The surface that this nanobody covered on its target, a predicted ABC-type ATPase from Brachymonas, was a largely hydrophobic patch of β-strand side chains with a glutamate set among them. Loops and the target's N-terminal segment completed the site.

Target sequence: MSAPPVAVFYAGANGAGKSTMREQQQDTYPGMLHLDPDAIAREIRPQDPRSVDVLAAKETIRRFRAALVQCKNFSLETTLSGVTILHRIRETREAGYWIELHYVGLPDPECNVERVRERAERGLHSIDPDVVRRRYKDSLENLPKALPLVDIAFLYDNWARPLHPYVVYAGGAFSTLDAPLPKWIQTSMEMDASRSASA

Starting nanobody: QLQLVETGGGLVKPGGSLRLSCVVSGFKVFFYPMAWVRQAPGKELEWVSDILAVLGRIYYADSVKGRFTISTDNAKNTLYLQMSSLKPEDTAVYYCARVFGTRRDPSAYWGQGTQVTVSS

This is the structural model for those sequences.
């Protein structure tokens, strides 16, 4: 009797700390294929990864599709913004995967903008601040929609304490790991409760 | 790397007690569904108990309810099964499991198991 394939989604707006979370957990599951569109862009064109964003996105989807067909363990880094990622999570669920979601947030979109700016000063990819702000909002709006699609989710705040876990979502319920909750986590829990009541 | 290592099995007389331990590495027991499952000679796997510590959820099979207690020590990342009032029918290999499926369709990472023998 074998374990199911495992998918781990590392999610959060730009600058939140997704890659650090993934690196801390990378050896948990055997044979994990890691999918990160930004890393793929750097593979394709190290000197100018932004020039290949569309190509990197297509290659990420190709590797994702191959992983599903082969029932391979994989992780995917995502902002969790837009509708396409919710479809990818649903496809993963329909393929019989055990799905974990690790969502990393910061208290305010300006925190994300500042983290992205600091990375650009160190030579990493720059992102328009207005895009970062929009993705912050869209990502948090998608979070309650993603929760019923996964088997377990963890919500982290990465501002005052590095990658600090505050809540877990499993079996249709939140459990608080630490208090006081960051405001964005309280808001996310309230949005989930409203969605669940209307279902 | 993910590992589950069971210890604490042995030979015990009816009415006796044993405590099984499962030391886990590669993930934190507190966050994930964990189970004890047993297989008696020539029989199918039997779900004994499970725990999701972070949510405070515990299940016991009717055959062991009141006699067995599942728990975790999160600092040691260890799962326990305290067994008391042992009966010959409890003779089995006991497995620690990290659970992904349900009791009816269990899918899990398994340890190697520890033998419990209840005999006069």
């Amino acid at each position: 009797m074998s374990a199911p394939p495992v998918a781990v989604f590392y999610a959060g707006a730009n600058g939140a700390g997704k890659s650090t979370m993934r690196e801390q957990q990378q050896d948990t599951y055997p044979g994990m294929l890691h999918l990160d569109p930004d890393a793929i862009a750097r593979e394709i064109r190290p000197q100018d990864p932004r020039s290949v964003d569309v190509l990197a996105a297509k290659e990420t989807i190709r590797r994702f599709r191959a992983a599903l067909v082969q029932c391979k363990n994989f992780s995917l880094e995502t902002t969790l913004s837009g509708v396409t990622i919710l479809h990818r999570i649903r496809e993963t669920r329909e393929a019989g995967y055990w799905i974990e979601l690790h969502y990393v947030g910061l208290p305010d979109p300006e925190c994300n903008v500042e983290r992205v700016r600091e990375r650009a000063e160190r030579g990493l990819h720059s992102i328009d601040p207005d895009v970062v702000r929009r993705r912050y909002k869209d990502s948090l709006e998608n979070l309650p929609k993603a929760l019923p699609l996964v088997d377990i989710a963890f919500l982290y705040d990465n501002w005052a304490r590095p990658l600090h876990p505050y809540v877990v979502y499993a079996g249709g319920a939140f459990s608080t790991l630490d208090a006081p909750l960051p405001k964005w986590i309280q808001t996310s829990m309230e949005m989930d409760a409203s969605r669940s009541a209307s279902a | 790397q993910l590992q589950l290592v069971e210890t604490g099995g042995g030979l015990v007389k009816p009415g006796g007690s044993l405590r099984l331990s499962c030391v886990v590495s590669g993930f934190k027991v507190f966050f994930y569904p964990m189970a004890w499952v047993r297989q008696a000679p020539g029989k199918e796997l039997e779900w004994v108990s499970d725990i999701l510590a972070v949510l405070g959820r515990i299940y016991y099979a009717d055959s062991v309810k009141g006699r067995f207690t599942i728990s975790t020590d999160n600092a040691k990342n260890t799962l326990y099964l305290q067994m008391s009032s042992l009966k010959p029918e409890d003779t089995a290999v006991y497995y620690c499991a990290r659970v992904f499926g349900t009791r009816r369709d269990p899918s899990a990472y398994w340890g190697q198991g520890t033998q419990v023998t209840v005999s006069s």

Every structure and outcome described here came from computation, and none was measured at the bench. Residues are numbered sequentially along each chain, without an antibody numbering scheme.

In the starting model, the binder's CDR1 placed Phe31 against target Phe154 and Leu177, and Pro33 against target Trp98, while binder Tyr32 hydrogen-bonded to target Glu100. Val54 and Leu55 of CDR2 lay over target Val168, Ala170 and Ser175. From CDR3, Arg98 formed a salt bridge with target Glu100 and a hydrogen bond with target Tyr29, while binder Phe100 and Tyr109 met the target's N-terminal segment. This nanobody was the first template, meaning the best design so far, on which changes were made and against which they were ranked.

The first design, A108F in CDR3, ranked lower than the template. Binder Ala108 had only grazed target Met1, Ser2 and Ala3, and with phenylalanine there the complex could not be modelled reliably. A light contact does not always mark a cavity, and the ring may simply have lacked room.

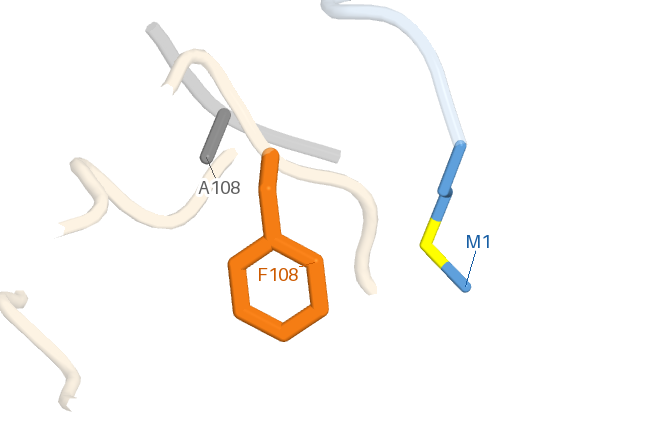
A108F near target Met1, with the old side chain in gray, the new one in orange and the target in blue. The close-ups each come from a single predicted structure, whose polar contacts are dashed; the text follows the consensus of the predictions, so the two can differ.

F100R, also in CDR3, was disfavored by the calculation. Binder Phe100 had nestled among target Ala3, Pro4, Val6 and Trp98, a nonpolar group well suited to an aromatic ring. The arginine variant had no dependable binding geometry, plausibly because a charge is costly to bury without a partner.

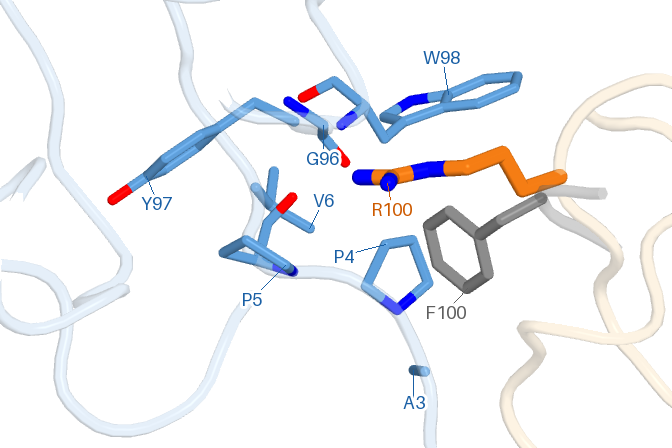
F100R laid onto the template's pose, with target Ala3, Pro4, Val6 and Trp98.

The predicted effect of Y32V, in CDR1, was negative. Binder Tyr32 had rested against target Glu100 and Phe154 while hydrogen-bonding to the glutamate. Valine has neither the reach nor the hydroxyl to do this, which may be why the binder's placement became uncertain.

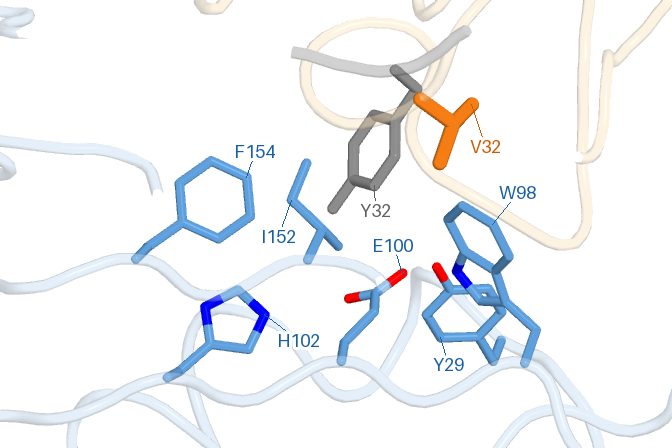
Y32V among target Tyr29, Trp98, Glu100 and Phe154.

Y32H ranked lower than the template. Histidine retains a ring and can form hydrogen bonds, yet no reliable complex emerged. Being shorter than tyrosine, it probably could not reach target Glu100 from the same backbone position.

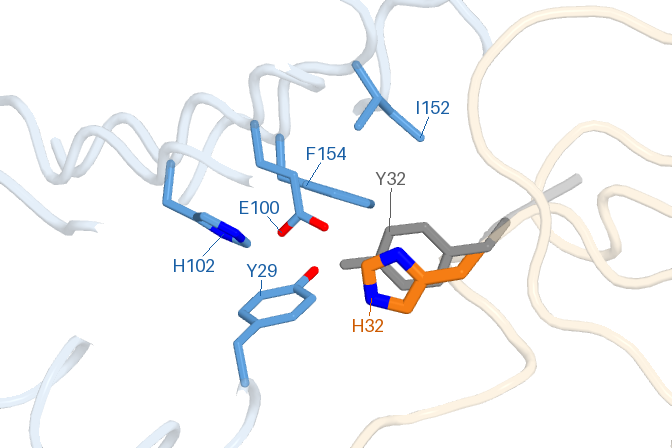
Y32H with target Tyr29, Glu100, His102 and Phe154.

A design combining G26L in CDR1 with S107N in CDR3 was favored by the calculation and became the template. Binder Gly26 had hardly reached target Thr28, whereas Leu26 packed against it and made a backbone hydrogen bond to it. Binder Ser107 had hydrogen-bonded to the backbone of target Ser2, while Asn107 simply leaned on that residue, and binder Pro106 lost its packing against target Met1. The leucine looked the likelier source of the gain, but this design alone could not separate the two changes.

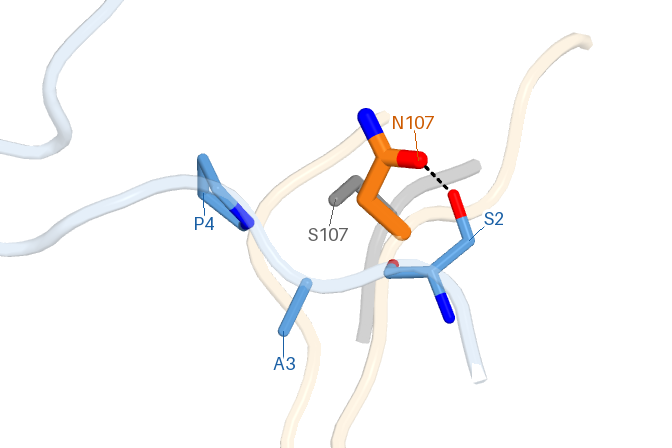
S107N beside target Ser2, Ala3 and Pro4.

On this template, F100W ranked far lower. Tryptophan preserved the aromatic character of binder Phe100, but the fit against target Ala3, Pro4, Val6 and Trp98 gave way to an unreliable model. Together with the arginine result, this suggested a site selective for size and shape as well as for nonpolar chemistry.

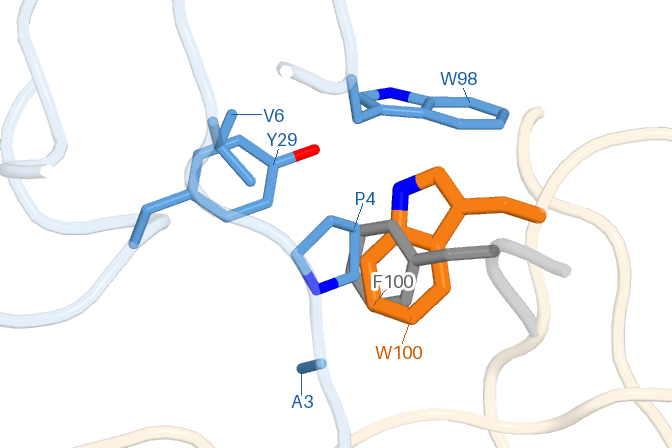
F100W superimposed on the template's pose, with target Ala3, Pro4, Val6, Tyr29 and Trp98.

The reversal L26G was strongly disfavored. It removed the binder side chain that had lain against target Thr28, and the nanobody no longer had a well-defined position on the target. Because binder Asn107 stayed in place, this comparison isolated the leucine and showed that the template depended on it. Leucine may both cover the threonine's methyl group and restrain a loop that glycine leaves flexible.

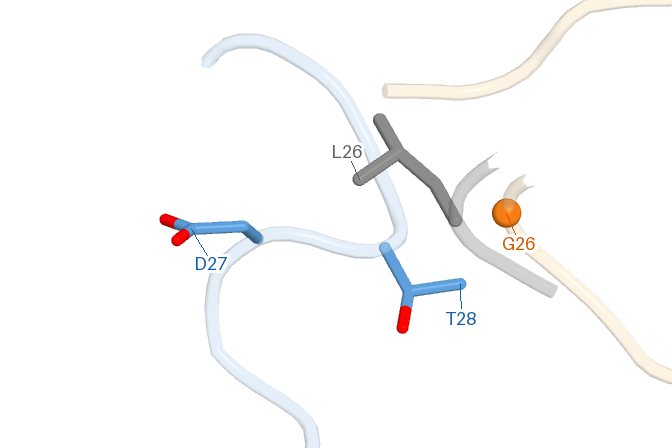
L26G next to target Asp27 and Thr28.

Y32H, now made on the template carrying Leu26 and Asn107, had a large negative predicted effect. Binder Tyr32 had still been packing against target Glu100 and hydrogen-bonding to it, and histidine again yielded no trustworthy complex. The added contact elsewhere in CDR1 evidently could not compensate.

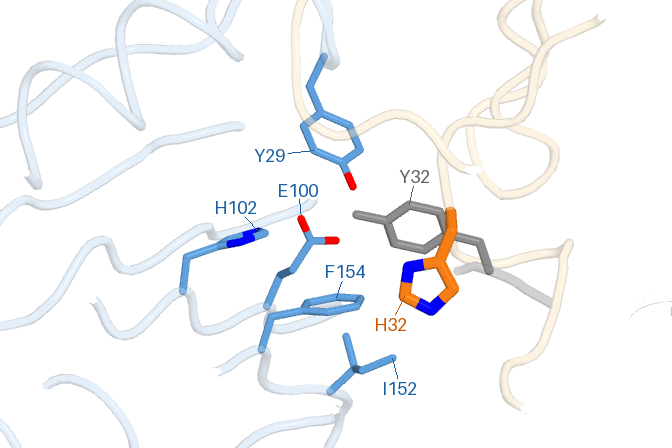
Y32H in the vicinity of target Tyr29, Glu100, Ile152 and Phe154.

P106G, in CDR3, ranked higher and was carried forward. Binder Pro106 had no persistent contact with the target in the template, Gly106 merely brushed target Met1, and binder Asn107 lost its packing against target Ser2. The contacts therefore did not explain the gain. One possibility is that replacing rigid proline with glycine let the loop adopt a less strained shape.

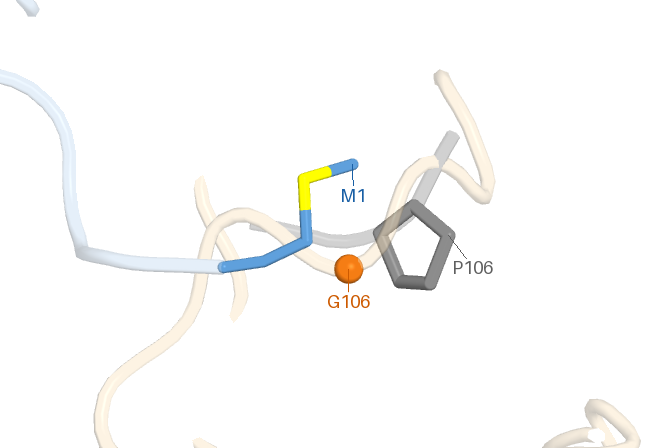
P106G close to target Met1.

The calculation strongly disfavored A108W. Binder Ala108 had sat at the fringe of target Ser2 and Ala3, and the tryptophan variant could not be placed with confidence. As with phenylalanine, a bulky ring here may have crowded its neighbors or distorted the base of CDR3.

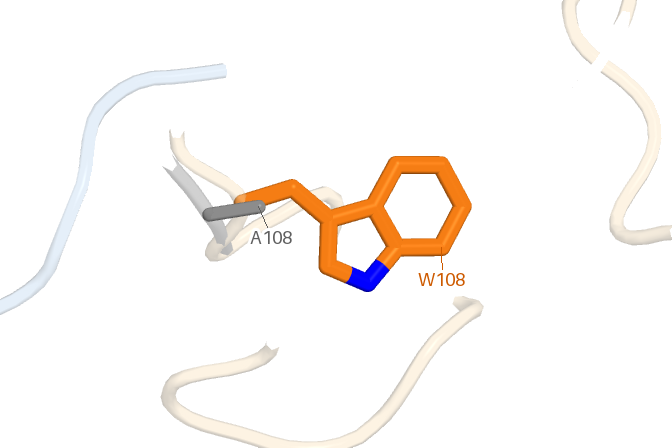
A108W laid onto the template's pose, with no target residue near enough to be drawn.

G106P and N107Y together ranked far below the template. Binder Gly106 had lightly touched target Met1, and binder Asn107 had skimmed target Met1, Ser2 and Pro4, so little direct contact was at stake. Even so, the modelled complex became unreliable. Proline had been compatible with a defined interface in earlier templates, which pointed to the large tyrosine, or its pairing with a stiffer backbone, as a likely part of the problem.

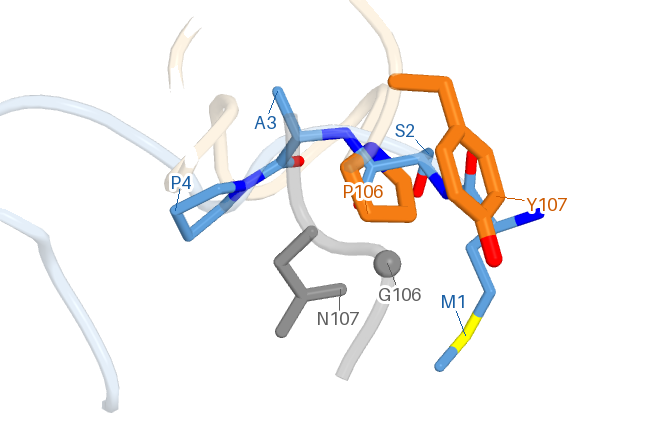
G106P and N107Y overlaid on the template's pose, with target Met1, Ser2, Ala3 and Pro4.

For Y32D, the predicted effect was strongly negative. Aspartate removed the ring and hydroxyl that binder Tyr32 had presented to target Glu100, and no convincing arrangement remained. Repulsion between the two acids may have contributed, although the valine and histidine results suggested that losing tyrosine was harmful in itself.

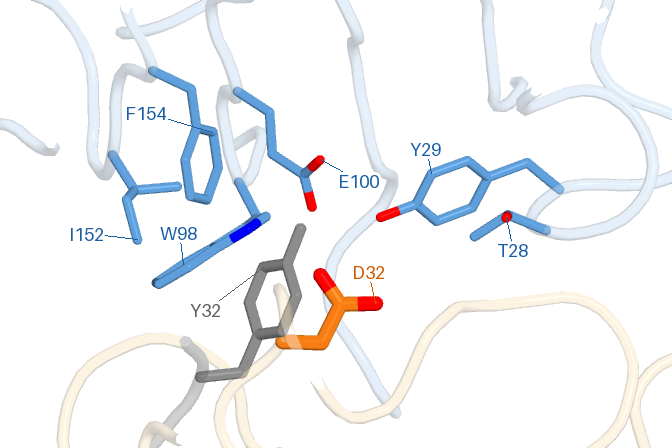
Y32D with target Tyr29, Trp98, Glu100 and Phe154.

Pairing F31Y in CDR1 with A108F in CDR3 gave a design that ranked far lower. Binder Phe31 had lain on target Phe154 and Leu177, a hydrophobic surface where an added hydroxyl might lack a partner. The variant's structure was too uncertain to check this, and since A108F had already been disfavored alone, the loss could not be assigned to F31Y.

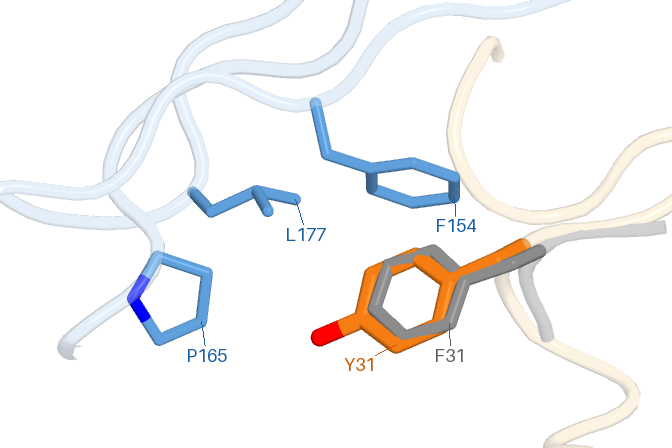
F31Y beside target Phe154, Pro165 and Leu177.

Y32K with F100W was heavily disfavored by the calculation. The changes replaced both the tyrosine bonded to target Glu100 and the phenylalanine seated among target Ala3, Pro4, Val6 and Trp98, leaving no credible model of the complex. Lysine could in principle pair with the glutamate, but it did not rescue a design containing F100W, and its own effect remained unresolved.

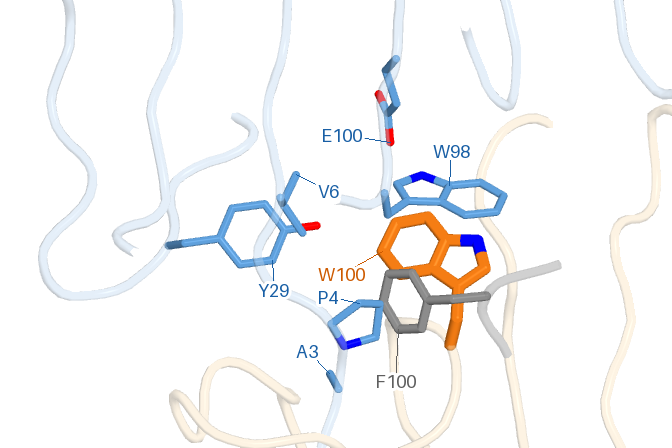
F100W among target Ala3, Pro4, Val6, Trp98 and Glu100.

L52F, in CDR2, had a positive predicted effect and joined the template. Binder Leu52 had made no consistent contact, whereas Phe52 just reached target Ile152 and Ala170. The larger side chain may have extended the binder's cover of the hydrophobic strands, though such light contact offered only a partial explanation.

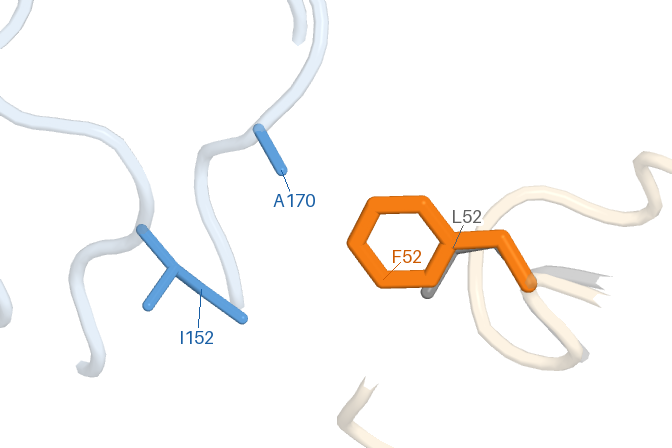
L52F with target Ile152 and Ala170.

F27I in CDR1, made with G101E in CDR3, ranked lower. Binder Phe27 had grazed target Thr28, and Ile27 grazed both that residue and target Tyr29. Binder Gly101 had lightly touched target Trp98, while Glu101 found no steady partner. Elsewhere, binder Gln1 and Leu2 gained backbone-to-backbone hydrogen bonds with target Asp27 and Thr28, respectively, and binder Arg98 gained packing against target Trp98. These added contacts did not account for the lower rank, and neither change was tested alone.

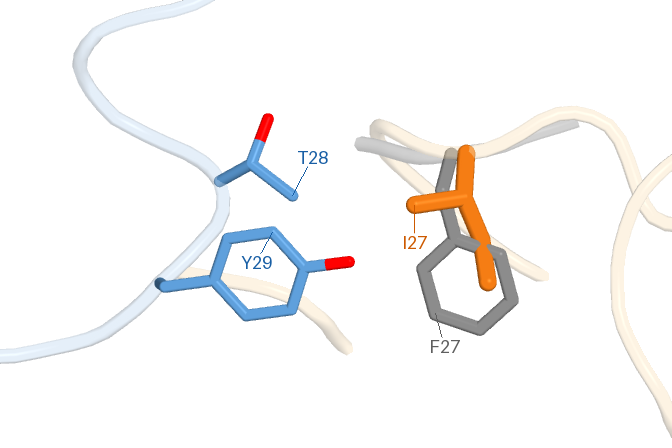
F27I next to target Thr28 and Tyr29.

The best design overall carried G26L, L52F, P106G and S107N. It ranked far higher than the starting nanobody, and its interface was predicted with confidence.

Final sequence: QLQLVETGGGLVKPGGSLRLSCVVSLFKVFFYPMAWVRQAPGKELEWVSDIFAVLGRIYYADSVKGRFTISTDNAKNTLYLQMSSLKPEDTAVYYCARVFGTRRDGNAYWGQGTQVTVSS

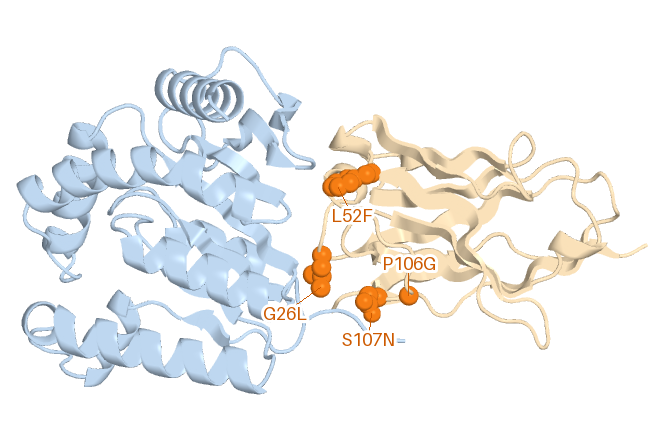
The whole final complex, with the target in pale blue, the binder in pale orange and the side chains that differ from the start as orange spheres.

The predictions favored a binder that satisfied target Glu100 and covered the nonpolar surface around it. Binder Tyr32 and Arg98 supplied the hydrogen bond and salt bridge to that glutamate, and binder Phe100 fitted against target Ala3, Pro4, Val6 and Trp98. The binder's Phe31, Pro33, Val54, Leu55 and Tyr109 provided further packing, although they, like its Arg98, were never varied alone. At the edges, the calculation preferred leucine at binder position 26, against target Thr28, phenylalanine at 52 and glycine at 106. Binder Asn107 was retained without evidence of a benefit of its own.

The changes to avoid, by the same predictions, were replacing binder Tyr32, putting arginine or a larger ring at binder position 100, returning position 26 to glycine, and exchanging the small Ala108 for a bulky aromatic residue.